# Fitting a minibinder to a DUF2384 domain

A tryptophan sits on a helix of this target, a DUF2384 domain-containing protein from Rhodanobacteraceae, with acidic residues close by. Our starting design is a 64-residue minibinder that meets the site with two helices. Every structure and binding effect described here comes from computation, not measurement.

Target sequence: MNPIRYFRNVAVELVRLNSAREAAIVEAFTALEEHIPALASLAVQNIGERGRAAHWMSMHQRAFGGRSAYDLLADGDVDTVWDRLTGEDGAPVPRLSRAPSTDGPGG

Starting binder: NRLRRIAAMVIIMIEEHKRLLRYYNGPGFAELREFLQRILRKLQRYLNMLRRQIAAEEAEEEQQ

Predicted structure:
């Protein structure tokens, strides 16, 4: 068996999974806008644009114990996400960045 | 400028939540009303914080 053939399937599958993830990120933020519009608007305004706010909500973050903001919302914890977005937890407010944000702007 | 845009958005959301609280005042909406009141208090607290930051920026500009 030619082992290079195996990695063609890997590459195709990773592209498919990434596309599905991108669609889910957009869909999740649309639901956030519908159900908790104040939080969605806060994310867009402080981070700078809708696309990046949607990705921020889906990122696993050290400030959330390695979980996403949606994981906290699923547990009923709106406050921690709110405080992170406003800077009320004492850490710098997330903002639009051209490069990946500074590593770990945790408190 | 950026802080003023955020504050304007927060003011709009405060008014929307007040409107929703007037609309959902029946006994079947207790959980929704509690959630809306919680968000309203967060919005008001955040607006106060933004206003302090705006005032600080304006004071610095006047010292130029």
């Amino acid at each position: 068996m030619n082992p290079i053939r195996y990695f063609r399937n890997v590459a195709v599958e990773l592209v498919r999974l990434n596309s599905a993830r991108e669609a889910a990120i957009v869909e999740a933020f649309t639901a956030l806008e519908e159900h908790i519009p104040a939080l969605a608007s806060l994310a867009v305004q402080n981070i700078g644009e809708r696309g990046r706010a949607a990705h921020w909500m889906s990122m696993h973050q050290r400030a959330f114990g390695g979980r996403s903001a949606y994981d906290l919302l699923a547990d009923g914890d709106v406050d921690t996400v709110w405080d992170r977005l406003t800077g009320e937890d004492g850490a710098p407010v997330p903002r639009l960045s051209r490069a990946p944000s500074t590593d770990g702007p945790g408190g | 400028n950026r802080l003023r845009r955020i504050a304007a958005m927060v003011i709009i959301m405060i008014e929307e939540h007040k409107r929703l609280l007037r609309y959902y005042n029946g006994p079947g909406f207790a959980e929704l009303r509690e959630f809306l009141q919680r968000i309203l208090r967060k919005l008001q607290r955040y607006l106060n914080m933004l206003r302090r930051q705006i005032a600080a920026e304006e004071a610095e500009e006047e010292q130029q």

Each step changes the parent sequence, the best binder so far, and is compared with it.

## Around the tryptophan and its neighbouring helix

What happens with F35I, K42I and Y46F together?

Prediction: binding is greatly reduced, and no reliable pose emerges. In the parent, binder K42 lies against target W82 and pairs with D79, while binder Y46 hydrogen-bonds to target N46. Isoleucine lacks the charge and phenylalanine the hydroxyl. Either loss could matter, as could reshaping binder F35 beside target I36.

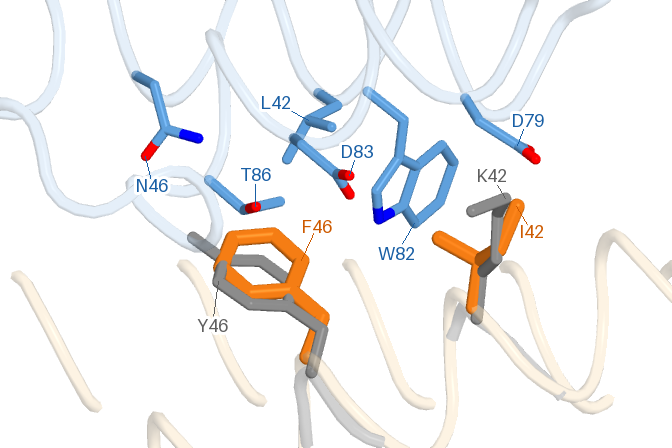
K42I and Y46F, overlaid on the parent's pose near target N46, D79 and W82, with old side chains gray, new ones orange and target residues blue. Throughout, dashed lines are the polar contacts of just the one model drawn; the text follows the consensus of the predictions, so the two can differ.

How do M13L, H17Y and K42R fare?

Prediction: the variant binds more tightly and becomes the parent. Binder R42 keeps lysine's contacts with target W82 and D79 and extends its salt bridges to D83 and E88; arginine's broad charged tip plausibly suits this acidic cluster. Binder Y17 rests on target P37 and A38 and hydrogen-bonds to the A38 backbone, which histidine only grazed. Binder L13 stays on target A38. The changes share the credit.

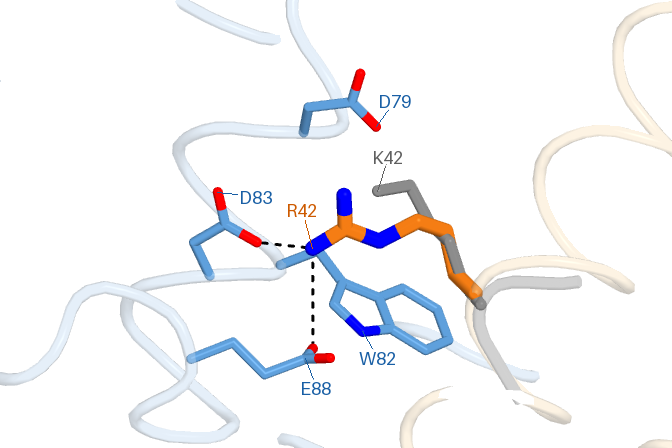
K42R with target D79, W82, D83 and E88.

## Along the first helix

What about R2K, I6V and Y17F?

Prediction: this scores far below the parent, with no dependable placement. Binder R2 had bonded to the backbone of target N46, I6 had touched target Q45, and Y17 had bonded to the target A38 backbone. The substitutions look conservative, and the contacts cannot say which is responsible.

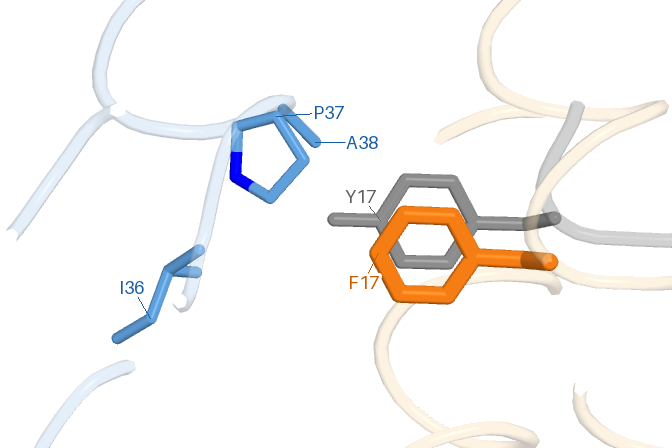
Y17F beside target I36, P37 and A38.

Does E16R make a difference?

Prediction: binding is essentially unchanged, so the parent stays. Glutamate had no lasting contact, whereas arginine reaches target P37. An extra contact need not bring an advantage.

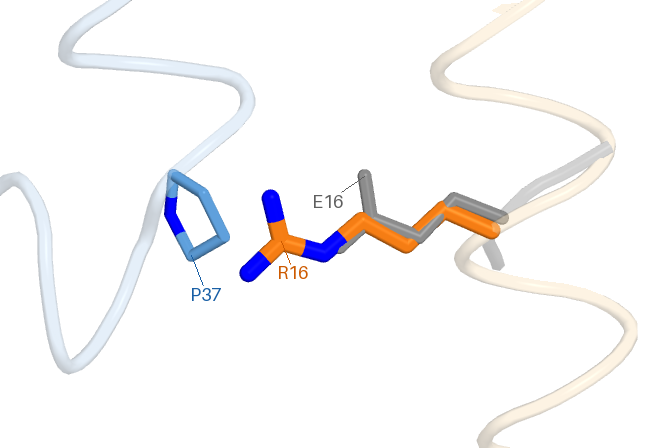
E16R next to target P37.

What does M9V do?

Prediction: it is expected to be a stronger binder, and is carried forward. Methionine lay across target S41, L42 and Q45; valine touches only Q45. Meanwhile, binder R2 gains a hydrogen bond to target N46, and binder R5 to target Q45. The shorter side chain may let the helix settle more comfortably.

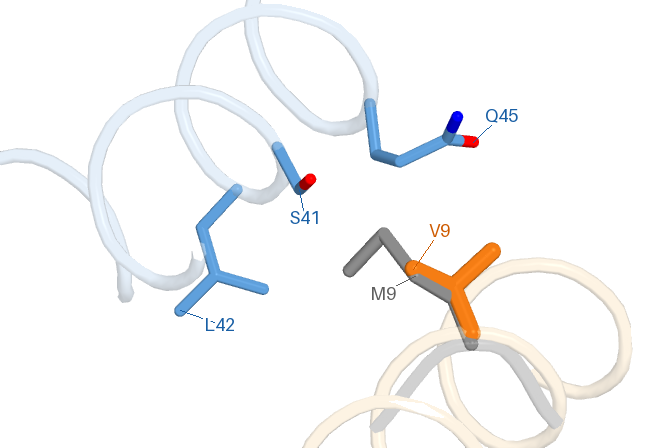
M9V facing target S41, L42 and Q45.

## Core packing and the outer surface

How does the binder respond to R2N, I39L and L43M?

Prediction: it binds much more weakly. Binder L39 and M43 still meet target W82, and L39 adds target V78, but binder N2 loses arginine's bond to target N46 and only brushes R95. The lost reach at position 2 may be costly, or the new hydrophobic shapes may fit less well.

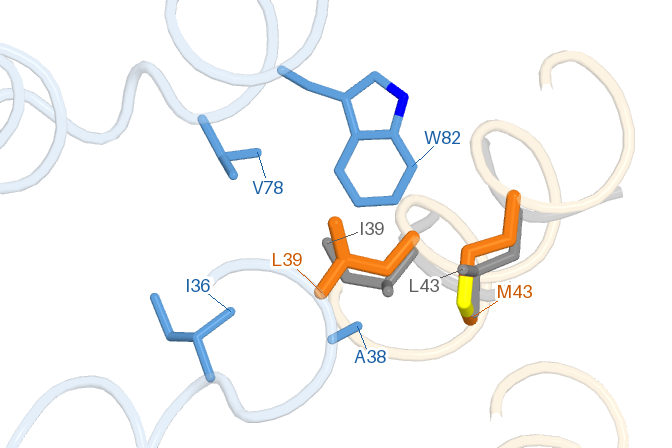
I39L and L43M among target I36, A38, V78 and W82.

Does R4K matter?

Prediction: it scores level with the parent and is not kept. Neither side chain makes sustained contact with the target, and the charge is preserved.

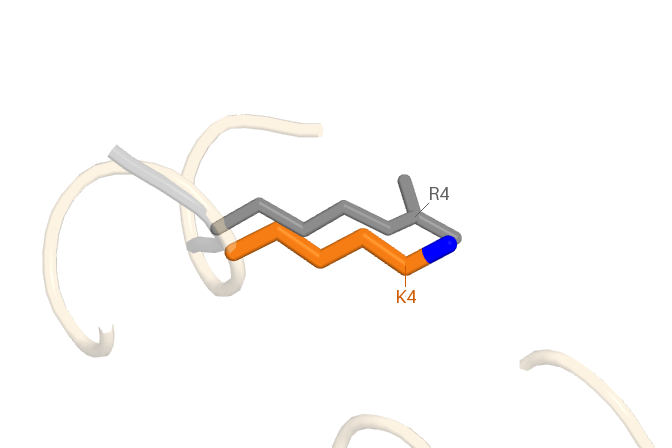
R4K, with no target residue close enough to draw.

What comes of I6V, R42H and L43V?

Prediction: binding is sharply reduced, and the pose becomes uncertain. Histidine is shorter than binder R42 and mostly neutral, so it is unlikely to span the target's acidic cluster. Valine offers less reach than binder L43 toward target A38 and W82. I6V, which trims a light contact with target Q45 and N46, may also contribute.

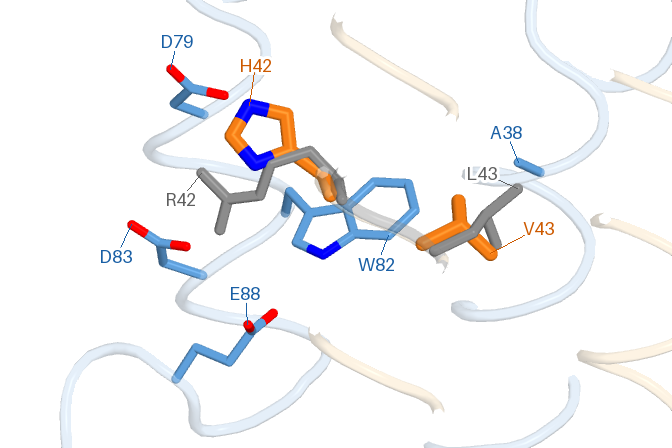
R42H and L43V overlaid on the parent's pose, near target A38, D79, W82, D83 and E88.

How about V10T, L13M and I39W?

Prediction: this should be a far weaker binder, and it has no trustworthy pose. Binder I39 sat against target W82, where a bulky tryptophan could cause crowding. V10T adds a polar group near target L42. L13M restores the starting residue opposite target A38 and S41, making it a less obvious suspect.

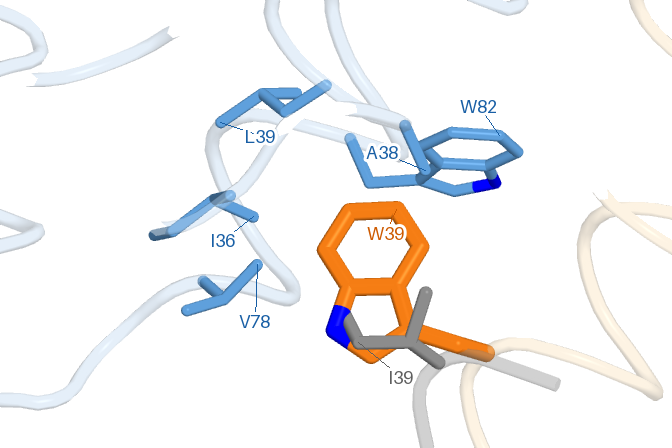
I39W amid target I36, A38, L39, V78 and W82.

## The acidic patch

What follows from F35L, R42L and Y46M?

Prediction: the variant falls far below the parent and cannot be placed with confidence. Leucine cannot form the salt bridges of binder R42, and methionine lacks the ring and hydroxyl that binder Y46 presented to target L42, T86 and N46. Binder F35, against target I36 and V78, also shrinks. As in the first step, hydrophobic residues displace polar chemistry, a likely cost.

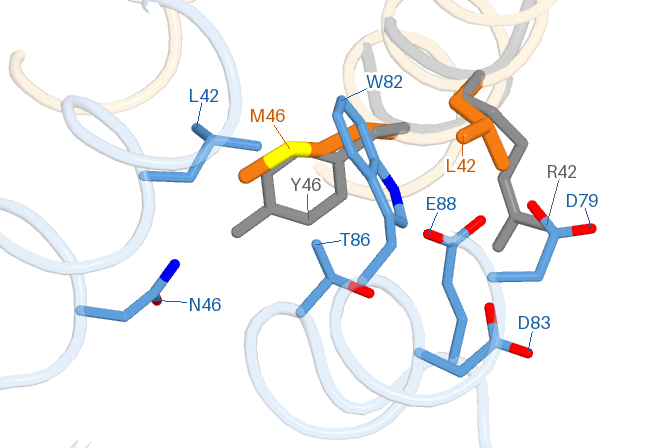
Y46M and R42L overlaid on the parent's pose, near target L42, N46, D79, W82, D83, T86 and E88.

Where do Y17R, I39M and R42K lead?

Prediction: binding is much weaker, with no settled pose. The changes remove the binder's ring at target P37, put a flexible chain against target W82, and narrow the charged tip facing the acids. Lysine served at position 42 in the starting design, so it seems insufficient alone to explain the lost pose.

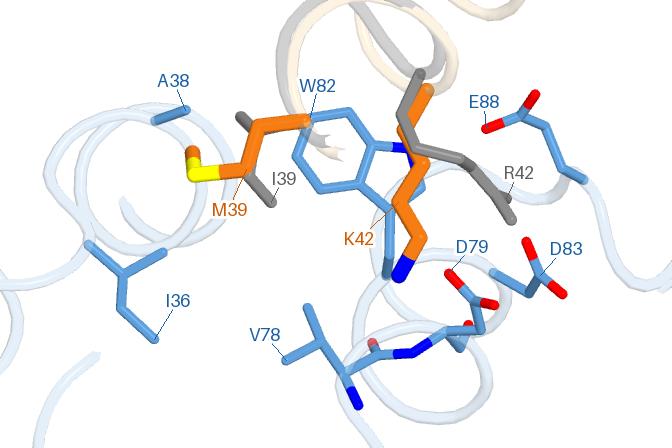
R42K and I39M overlaid on the parent's pose, near target V78, D79, W82, D83 and E88.

What is the effect of E16R, R38H and Q64N?

Prediction: binding is improved, and all three changes enter the parent. Binder H38 trades arginine's salt bridge with target D79 for a hydrogen bond and packing against it. Binder R16 again reaches target P37, while position 64 stays clear of the target. Since E16R alone was neutral in an earlier parent, R38H is the likeliest contributor, though it is not tested alone. A compact partner may suit D79, which binder R42 already pairs with.

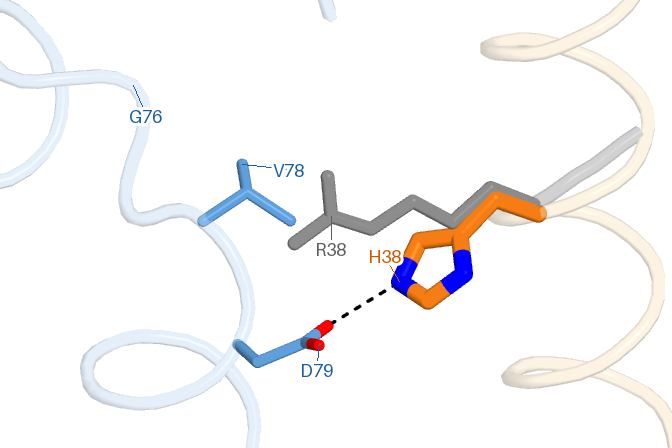
R38H beside target G76, V78 and D79.

How do I6H, R45K and Y46G compare?

Prediction: they give a much weaker binder. Binder H6 still touches target Q45, and K45 keeps the salt bridge to target E88. Glycine, however, gives up all of tyrosine's contacts with target L42, N46 and T86, and tends to destabilize helices. Binder R2 also loses hold of target N46 and R95. Y46G is the most plausible cause.

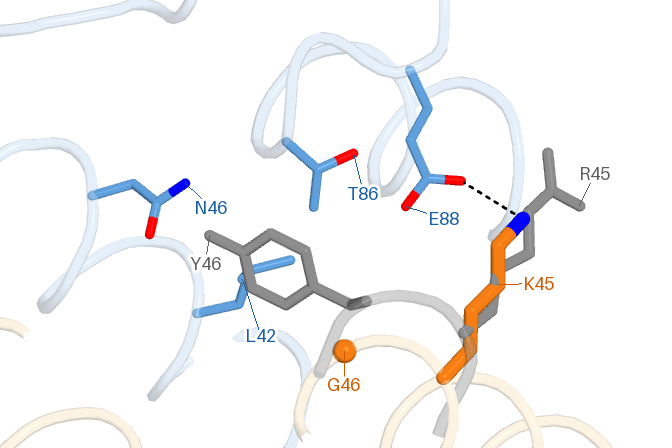
Y46G and R45K with target L42, N46, T86 and E88.

## The edges of the interface

What does Y17V bring?

Prediction: binding stays about the same, and the parent is retained. Valine loses the packing on target P37 and A38 and the backbone hydrogen bond, and binder R16 leaves P37 too. These contacts appear dispensable here, which argues against blaming position 17 alone for earlier losses.

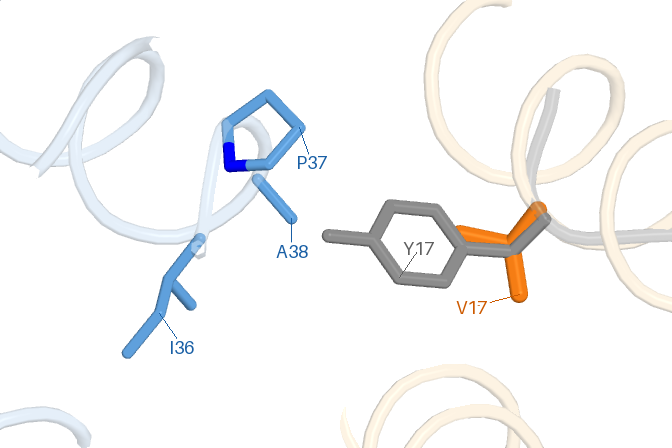
Y17V opposite target I36, P37 and A38.

And F35H?

Prediction: it scores alongside the parent and is not adopted. Histidine rests on target I36 as phenylalanine did, although binder I6 slips off target Q45. This spot seems to accept a more polar ring.

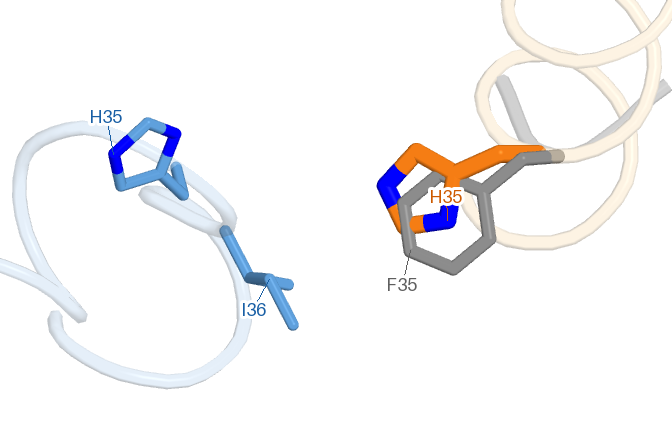
The binder's F35H beside the target's own H35 and I36.

What results from R2E, I6L and F35A?

Prediction: binding is reduced. Binder E2 turns a like-charge encounter with target R95 into a salt bridge, but loses the bond to the target N46 backbone. Binder L6 still meets target Q45, while A35 no longer reaches target I36. Whatever the new charge pair offers, the lost contacts may outweigh it.

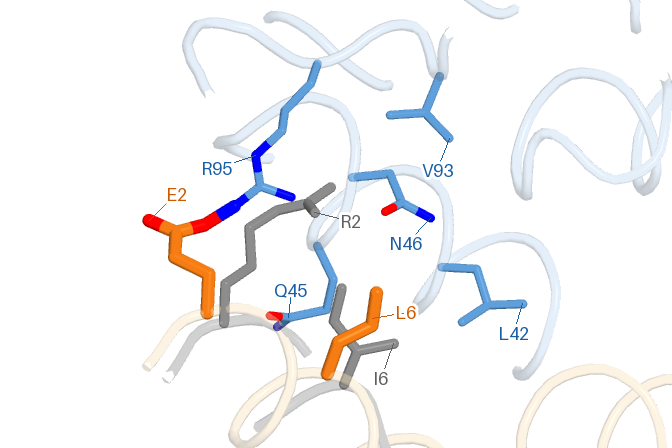
R2E and I6L near target L42, Q45, N46, V93 and R95.

How does R2K fare alone?

Prediction: binding is effectively unchanged, so arginine stays. Lysine keeps the bond to the target N46 backbone without packing on target R95, suggesting that packing is optional. With R2K and Y17V each tolerated, suspicion for the third step's loss shifts toward I6V or the combination, though the parent has since changed.

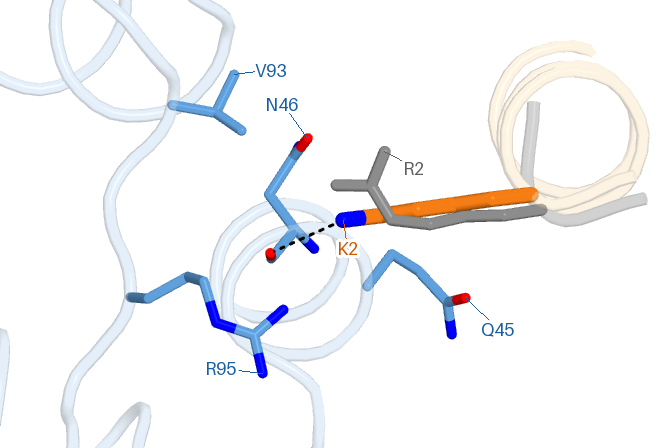
R2K near target Q45, N46, V93 and R95.

## What the target wants

The best design carries M9V, M13L, E16R, H17Y, R38H, K42R and Q64N. It has a confidently modelled interface and is predicted to bind far more tightly than the start.

Final binder: NRLRRIAAVVIILIERYKRLLRYYNGPGFAELREFLQHILRRLQRYLNMLRRQIAAEEAEEEQN

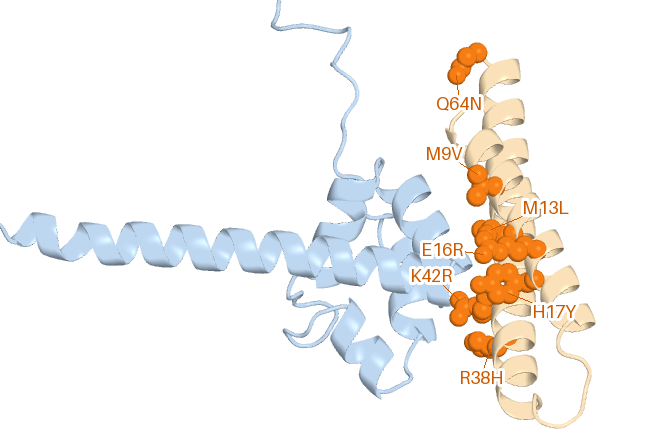
The final complex, with the target pale blue, the binder pale orange and side chains that differ from the start as orange spheres.

The predictions favor covering target W82 with medium-sized hydrophobic residues, binder I39 and L43, and meeting the surrounding acids with binder R42, H38 and a positive side chain at 45. They favor tyrosine at binder position 46, whose ring meets target L42 and T86 while it hydrogen-bonds to N46.

On the binder's first helix, they favor compact valine at 9, the only gain traced to a single change, along with isoleucine at 6, leucine at 13, and arginine or lysine at 2 to reach the target N46 backbone. Binder positions 4, 16 and 17 look permissive, and 35 accepts either ring tried.

The changes to avoid are removing the charge at binder position 42, replacing Y46, and reshaping I39 or L43 in the parent's core. Each accompanies large predicted losses, but always alongside other changes, so the individual costs remain inferred.